Designing an antibody against a DUF4258 protein

A histidine on a helix, with two arginines farther along, marks the site studied here on a bacterial DUF4258 domain-containing protein. The binder is an antibody Fv, made of VH and VL. All structures and outcomes come from computational prediction and assessment of the interface, not from measurement.

Target: MKWAVIFHPHAQMRMRERGAEEDEVRATIEQGEQFPATYGRTGFRRNFSFGRHRRGSFYETKQVEAYAEPQGEDWLVVTVVTRFF

Starting antibody: VH: DVQLQESGPSLVKPSQTLSLTCSVTGDSVSSGDWSWIRKFPGNRLEYMGYVTDDGTTNYNPSLKSRISITRDTSKNQYYLDLNSVTTEDTATYYCANYFLEYWGQGTLVTVSA VL: DIVLTQSPATLSVTPGNSVSLSCRASQSVQRFLHWYQQKSHESPRLLIKAASTLVSGIPSRFSGSGSGTDFTLSINSVETEDFGMYFCQQDNAPPHTFGGGTKLEIK

Predicted structure:
Amino acid sequence: MKWAVIFHPHAQMRMRERGAEEDEVRATIEQGEQFPATYGRTGFRRNFSFGRHRRGSFYETKQVEAYAEPQGEDWLVVTVVTRFF
Amino acid sequence: DVQLQESGPSLVKPSQTLSLTCSVTGDSVSSGDWSWIRKFPGNRLEYMGYVTDDGTTNYNPSLKSRISITRDTSKNQYYLDLNSVTTEDTATYYCANYFLEYWGQGTLVTVSA
Amino acid sequence: DIVLTQSPATLSVTPGNSVSLSCRASQSVQRFLHWYQQKSHESPRLLIKAASTLVSGIPSRFSGSGSGTDFTLSINSVETEDFGMYFCQQDNAPPHTFGGGTKLEIK
Repeated sequence: MKWAVIFHPHAQMRMRERGAEEDEVRATIEQGEQFPATYGRTGFRRNFSFGRHRRGSFYETKQVEAYAEPQGEDWLVVTVVTRFF
Repeated sequence: DVQLQESGPSLVKPSQTLSLTCSVTGDSVSSGDWSWIRKFPGNRLEYMGYVTDDGTTNYNPSLKSRISITRDTSKNQYYLDLNSVTTEDTATYYCANYFLEYWGQGTLVTVSA
Repeated sequence: DIVLTQSPATLSVTPGNSVSLSCRASQSVQRFLHWYQQKSHESPRLLIKAASTLVSGIPSRFSGSGSGTDFTLSINSVETEDFGMYFCQQDNAPPHTFGGGTKLEIK
């Protein structure tokens, strides 16, 4: 990997709240669909097999979205969104 | 792009509730995290708290018993309520996005008998 | 609470000269230290984010450096429009806090 993924503490908090793991976010940035986002940021999106219960409901898929901005040669992740379906 | 605008009364009496509205355009209140900040006479800034895209809140502990931040996503607005105000709450109040990149113009609220 | 201490409180400078403003944190904020300018009767304006990233539209005479607890805002060749208040702000840990500010004024 030529660059690092750095997490803003806000993003780390959102990952804990929303059930996103650091390796899932890194994979999303490395291998996911890239799209432009608001505030001049870049969005990254990737689906993962889940096949488990979360908060009492069963879901087949977890989608991770990461919103990041460049910091030198690296990516600074500022927030993360998850969806289960 | 994103614009924020505060509105509300400029004068509040001690012991009353200070209530302000932030109107947001160019972004959706339901998809972001949104902040309130105030600036006291003498140029001291205080971060008051924020509300998240799913409606949870985080408040400065110095205000925790008195502050409430809420939102109305159908109006694309979010709100500040500060209870039991004193003259020490006299300040210019700002709304801003979470990362404080976009700020409203600020509204001066004076607390006076 | 993370205390941000800005120095000096007031900095008098002749336009054309360069200056540096200091912000020191009571504990590490990593790189999550941001710099704002506020002129009279205006809202704060973000200049530098995450210690050193210049915000789009901000003149290149502004630069930021530091990490952890010691941070510097540098203004190369101060212009008359640069006079005003400068604040640092951290969002590494709640509650988010601001420094007490540095007033940049004409000498």

Numbering is sequential along each chain. Antibody residues carry VH or VL, and all others belong to the target. Each round alters the parent sequence, meaning the best design so far.

1. In CDR-H3, VH Y98 hydrogen-bonds to target H10, and VH F99 lies against H8, H10 and V78. What does VH Y98->L + VH F99->D do? The design is predicted to bind far worse. The leucine still touches H10, but the aspartate gives up the ring's contacts and pairs with R41, close to the like charge of E69. VH E101 loses its own salt bridge to R41. Lost aromatic packing is a plausible cause, though neither substitution is isolated.

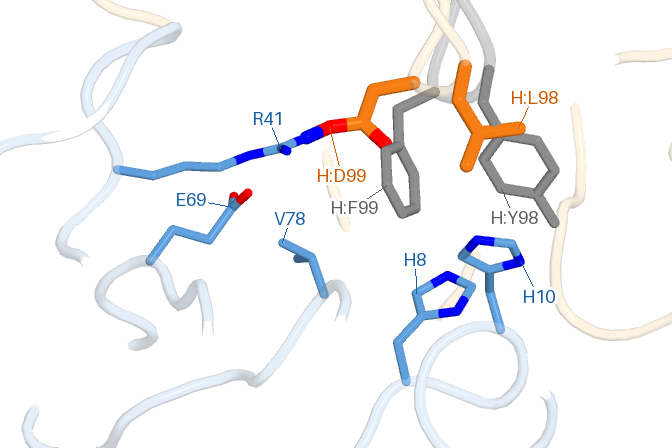
VH Y98->L + VH F99->D near target H8, H10, R41, E69 and V78, with old side chains gray, new ones orange and target residues blue. These views use one predicted model apiece and draw its polar contacts as dashes; the description keeps to bonds found in a majority of the models.

2. Can VH Y98->R alone stand in for the tyrosine that rests on and hydrogen-bonds to target H10? By the model, this design is less likely to bind. Arginine keeps both kinds of contact, so contacts alone do not explain the loss. A flexible, charged chain may suit the histidine less than a ring does.

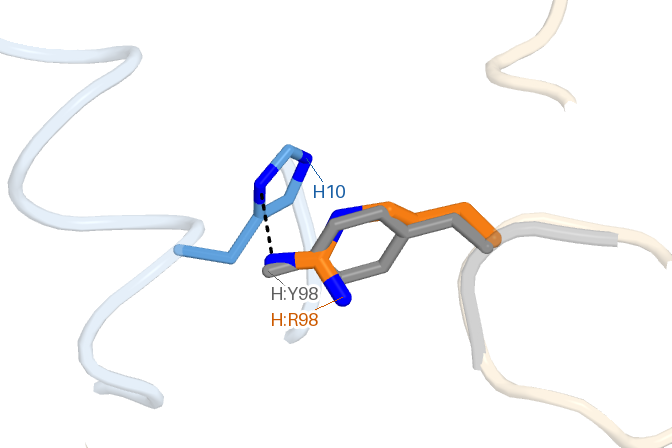
VH Y98->R beside target H10.

3. VH D54 in CDR-H2 grazes target R14, as VL N92 in CDR-L3 does P9. How does VH D54->R + VL N92->G fare? It is predicted to bind worse. The glycine stays marginal, while the arginine lies against target R18 and near R55. Repulsion among these positive charges may contribute.

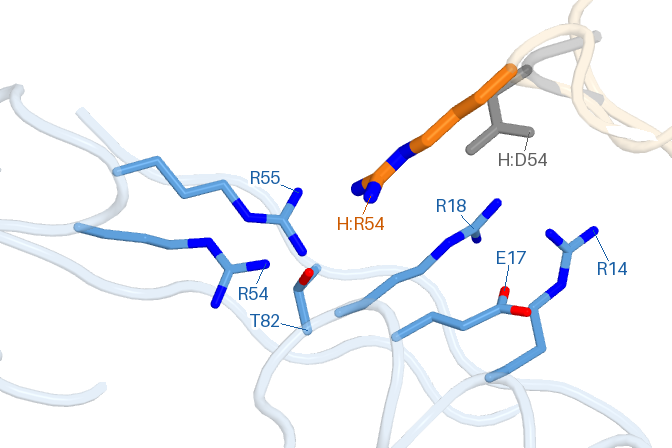
VH D54->R near target R14, R18 and R55.

4. VH D53 forms salt bridges with target R14 and R18. What happens when VH D53->L removes its charge? Predicted binding hardly moves, and the parent sequence stays. Leucine rests against R14, while VH D33 pairs with R14 and VH D54 with R18. These nearby acids seem able to compensate.

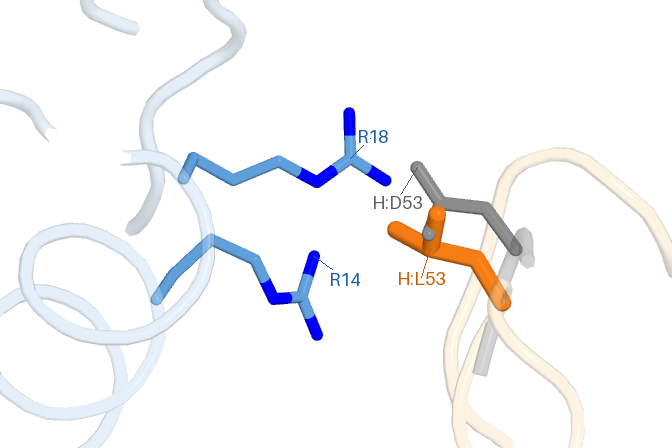
VH D53->L beside target R14 and R18.

5. VH Y98->F removes only the hydroxyl from the ring that hydrogen-bonds to target H10. Which way does this tip the design? It is predicted to bind better and becomes the parent sequence. Phenylalanine still lies against H10, and VH Y50 now touches that histidine as VH F99 lets go of it. The ring apparently matters more than the hydrogen bond.

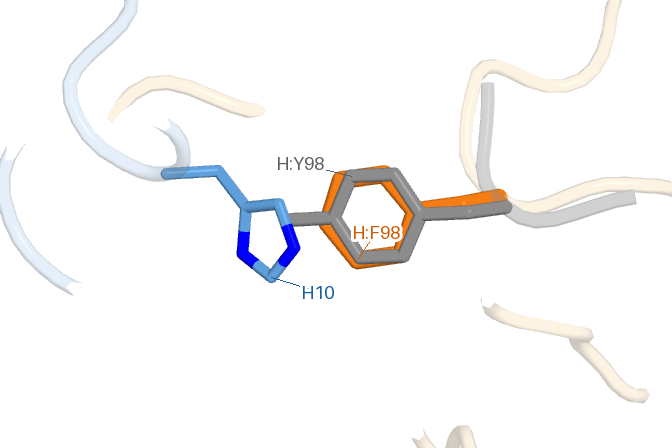
VH Y98->F beside target H10.

6. VH G32 in CDR-H1 has no steady target contact, and VL A50 in CDR-L2 only brushes Q71. What comes of VH G32->S + VL A50->Q? The model finds this design more likely to bind, and both substitutions are carried forward. Glutamine reaches across Q71 and L76, serine skims Y39, and VH N97 settles against Y39 too. Fuller coverage of the surface may explain the gain, but the credit cannot be divided.

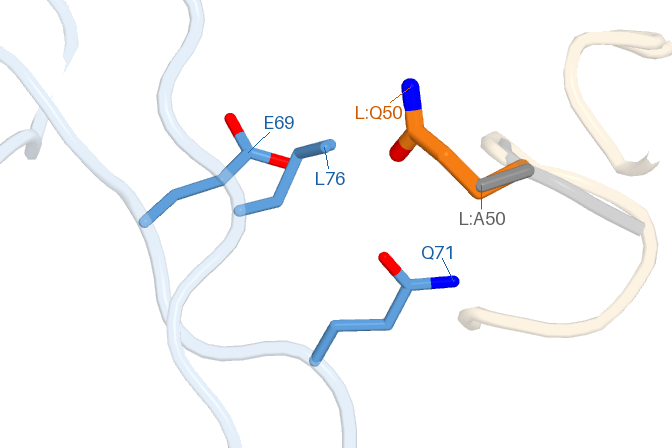
VL A50->Q near target E69, Q71 and L76.

7. VL D91 in CDR-L3 touches and hydrogen-bonds to target H8, while VL N92 grazes P9. How do the longer side chains of VL D91->E + VL N92->L fit? The prediction is for far worse binding. Both positions keep their contacts, but VH Y50 leaves H10 and VH N97 leaves Y39. The added bulk may shift how the antibody sits.

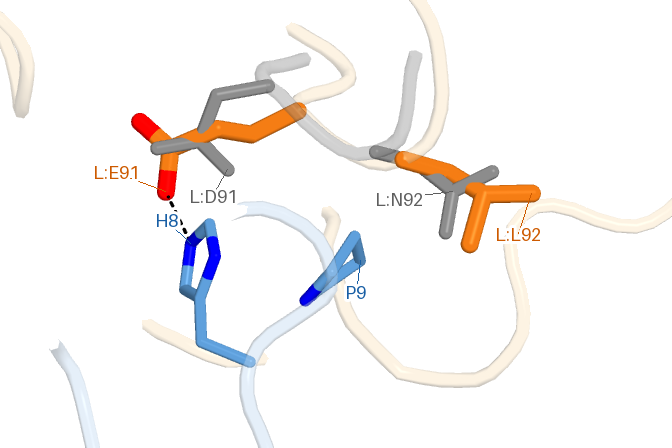
VL D91->E + VL N92->L beside target H8 and P9.

8. VL Q50 lies across target Q71 and L76. How does the nonpolar replacement VL Q50->L compare? It is predicted to bind worse, although leucine touches the same two residues. With target Q71 and E69 close by, this spot probably prefers a side chain that can hydrogen-bond.

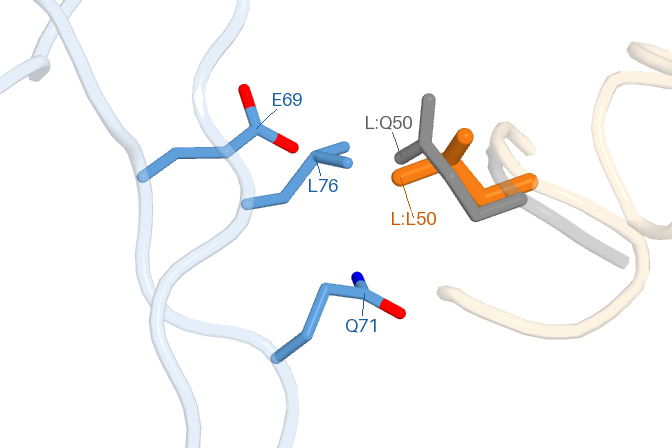
VL Q50->L near target E69, Q71 and L76.

9. VH Y50 in CDR-H2 rests against target H10. What does the larger ring of VH Y50->W bring? The design is about as likely to bind as before, by the model, and is not kept. Tryptophan only skims H10 and M13, so its extra surface seems to go unused.

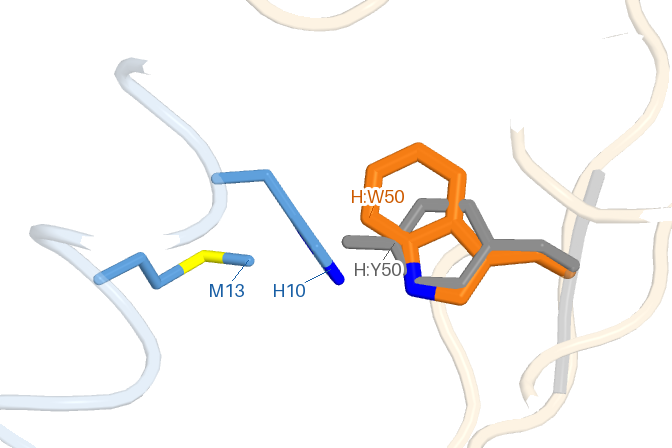
VH Y50->W near target H10 and M13.

10. VH D27 in CDR-H1 touches target T38 and Y39 and hydrogen-bonds to the latter, while VL D91 hydrogen-bonds to H8. What follows from VH D27->L + VL D91->Y? This pair is predicted to bind far worse. The model cannot place the antibody reliably, so no new contacts can be described. Losing two polar anchors at once is a possible reason.

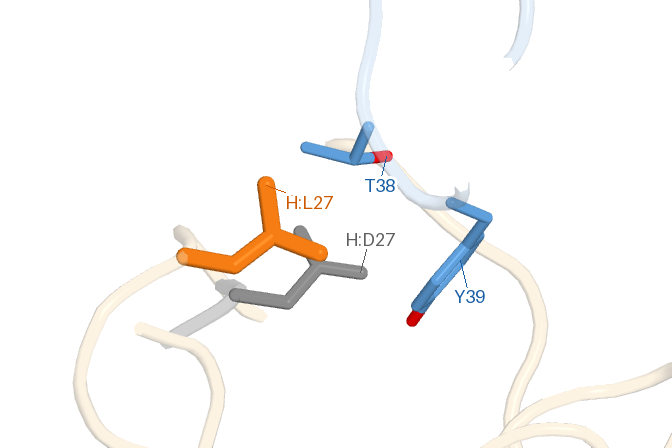
VH D27->L with target T38 and Y39.

11. VH Y50 and VH F98 both lie against target H10. What if VH Y50->L + VH F98->W shrinks one and enlarges the other? The result is less likely to bind, by the model. Leucine scarcely reaches H10, while tryptophan spreads over H8, H10 and V78. VH F99 loses H8 and V78, suggesting that the larger ring displaces its neighbor.

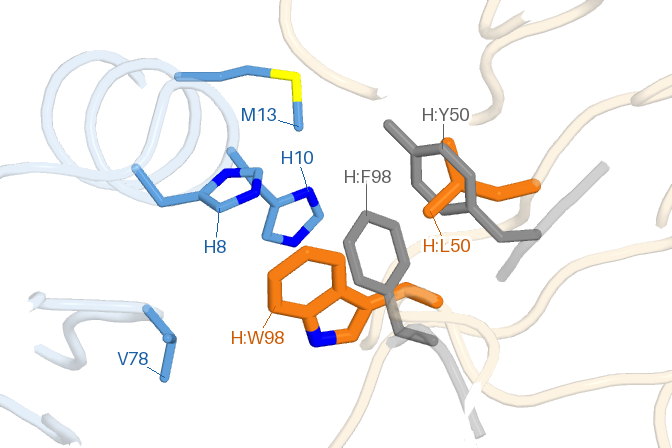
VH Y50->L + VH F98->W near target H8, H10, M13 and V78.

12. With VH Y50 on target H10 and VL Q50 on Q71 and L76, what is the effect of VH Y50->F + VL Q50->S? Predicted binding is essentially level, so the parent sequence stands. Phenylalanine keeps the H10 contact, while serine only brushes Q71 and L76. Taken with round 8, this hints that polarity counts for more than reach at VL 50, though the two substitutions could offset each other.

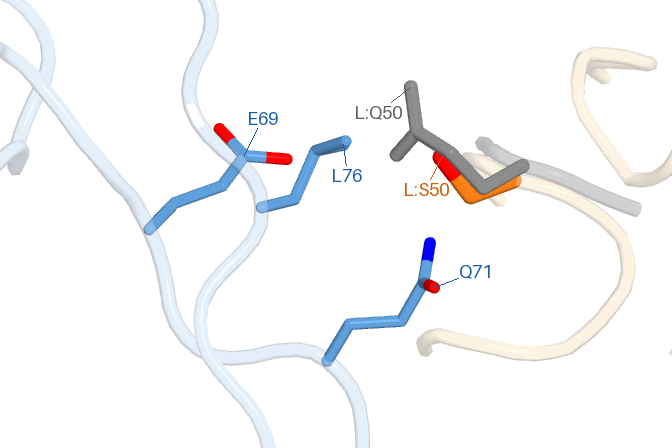
VL Q50->S near target E69, Q71 and L76.

13. VH D53 still pairs with target R14 and R18. How does VH D53->M fare? The model sees no real difference, and the aspartate stays. Methionine gives up both salt bridges and touches V81 instead. As in round 4, this particular charge appears dispensable.

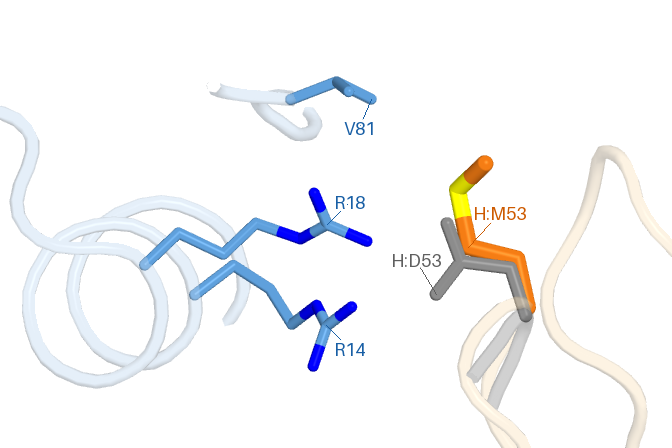
VH D53->M near target R14, R18 and V81.

14. VH F98 rests on target H10, and VL F32 in CDR-L1 covers H8, P9 and L76. What happens when VH F98->M + VL F32->L replaces both rings? The design is predicted to bind far worse. Methionine keeps H10 and leucine keeps H8 and P9, but no longer reaches L76. Flat rings probably fit these surfaces more closely than aliphatic chains do.

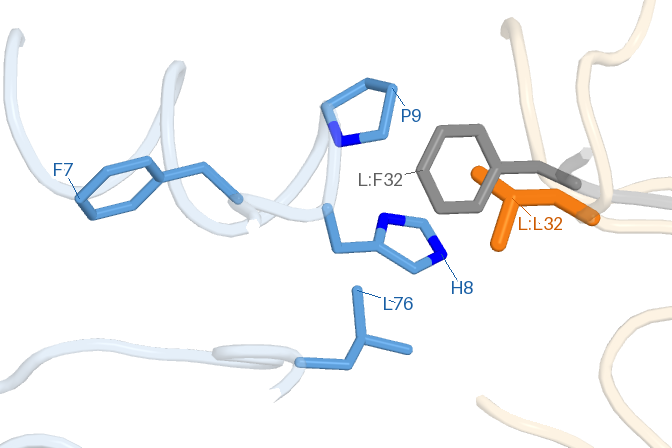
VL F32->L near target F7, H8, P9 and L76.

15. VH D27 touches target T38 and hydrogen-bonds to Y39, while VL N92 just reaches P9. Where does VH D27->M + VL N92->W lead? By the model, it is far less likely to bind. Tryptophan gains contact with P9, and methionine touches Y39 without the hydrogen bond, while VH N97 leaves Y39. A weakened hold on that tyrosine could be responsible, though the tryptophan may share the blame.

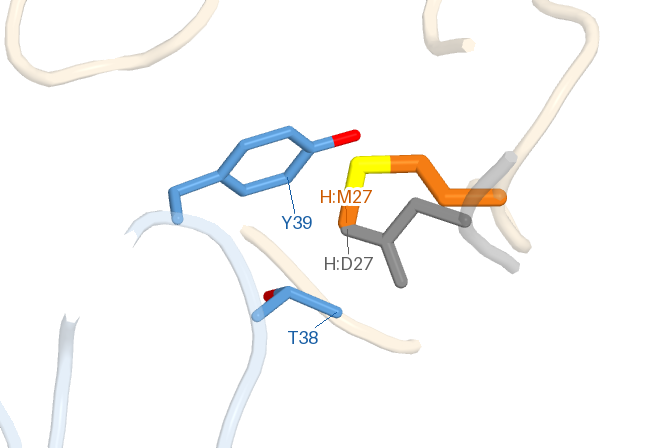
VH D27->M beside target T38 and Y39.

16. VH T52 in CDR-H2 lies against target R14, and VL F32 covers H8, P9 and L76. What does VH T52->E + VL F32->S yield? Binding is predicted to be worse. Glutamate forms a salt bridge with R18 but sits near the like charge of E17, and serine only grazes H8 and P9. The missing ring is a likely cost, as in round 14.

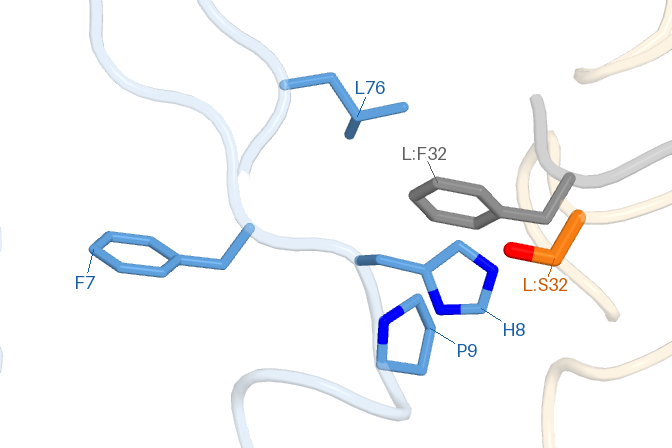
VL F32->S near target F7, H8, P9 and L76.

17. VH T52 touches target R14, and VL R31 in CDR-L1 makes only glancing contact with Q71. How does VH T52->S + VL R31->I compare? It is predicted to bind better and becomes the parent sequence. Serine hydrogen-bonds to R14, and isoleucine settles against Q71. R14 trades its salt bridges with VH D53 and VH D54 for one with VH D33, and VL Q50 gains a hydrogen bond to E69. Either substitution, or both, may improve the fit.

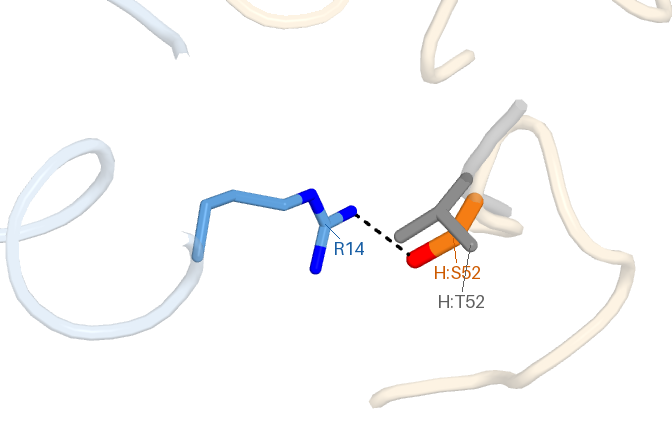
VH T52->S beside target R14.

18. VL N92 still only brushes target P9. What does VL N92->Y do on its own? The design is predicted to bind about as well as the parent sequence, which is retained. Tyrosine rests against P9, and VL T53 gains a hydrogen bond to Q71, yet these contacts bring no evident benefit. Since a ring is tolerated here, the losses in rounds 7 and 15 may owe more to VL D91->E and VH D27->M.

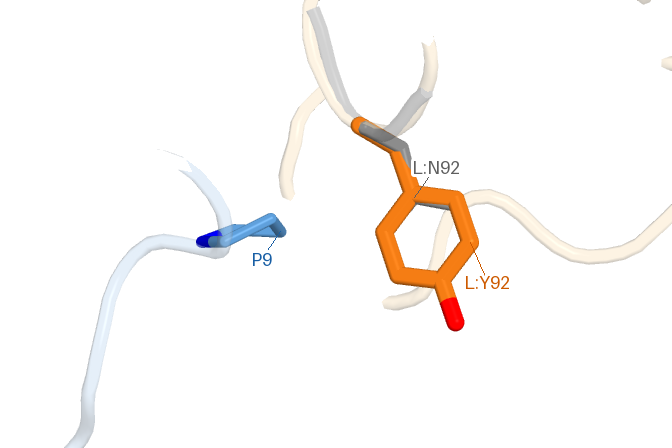
VL N92->Y beside target P9.

The best design overall comes from round 17 and carries VH G32->S + VH T52->S + VH Y98->F + VL R31->I + VL A50->Q. It is predicted to bind far better than the starting antibody, and its interface is modelled with confidence.

Final antibody: VH: DVQLQESGPSLVKPSQTLSLTCSVTGDSVSSSDWSWIRKFPGNRLEYMGYVSDDGTTNYNPSLKSRISITRDTSKNQYYLDLNSVTTEDTATYYCANFFLEYWGQGTLVTVSA VL: DIVLTQSPATLSVTPGNSVSLSCRASQSVQIFLHWYQQKSHESPRLLIKQASTLVSGIPSRFSGSGSGTDFTLSINSVETEDFGMYFCQQDNAPPHTFGGGTKLEIK

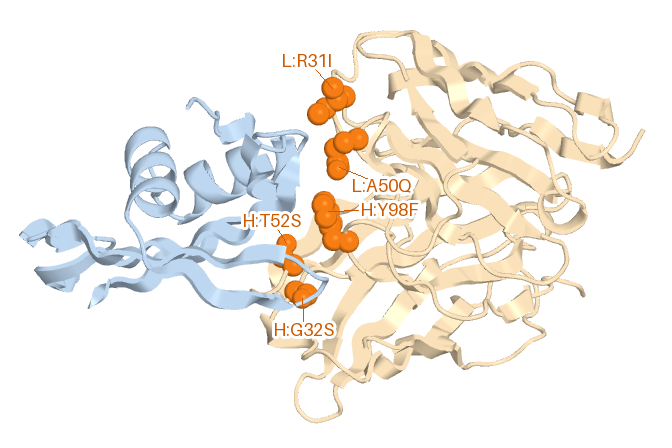
The final complex, with the target pale blue, the antibody pale orange and side chains that differ from the start as orange spheres.

What does this target want from a binder? The predictions favor aromatic rings around its two histidines: VH F98 on H10, VH F99 on H8 and V78, and VL F32 on H8, P9 and L76. They also favor keeping the short acids VL D91 and VH D27, which hydrogen-bond to H8 and Y39. Apart from VH 98, the evidence for these positions comes from paired substitutions.

Around that core, the favored design has a polar side chain at VL 50 near E69 and Q71, isoleucine at VL 31 against Q71, and VH S52 and VH D33 meeting R14. It also retains salt bridges from VH E101 to R41 and from VL K49 to E69, neither tested directly. VH 53 accepts nonpolar side chains, and VH 50 and VL 92 accept aromatic alternatives, without predicted gain. The predictions argue against stripping the core rings, replacing the two anchoring aspartates, putting arginine at VH 98 or leucine at VL 50, and probably against adding positive charge beside the target's arginines.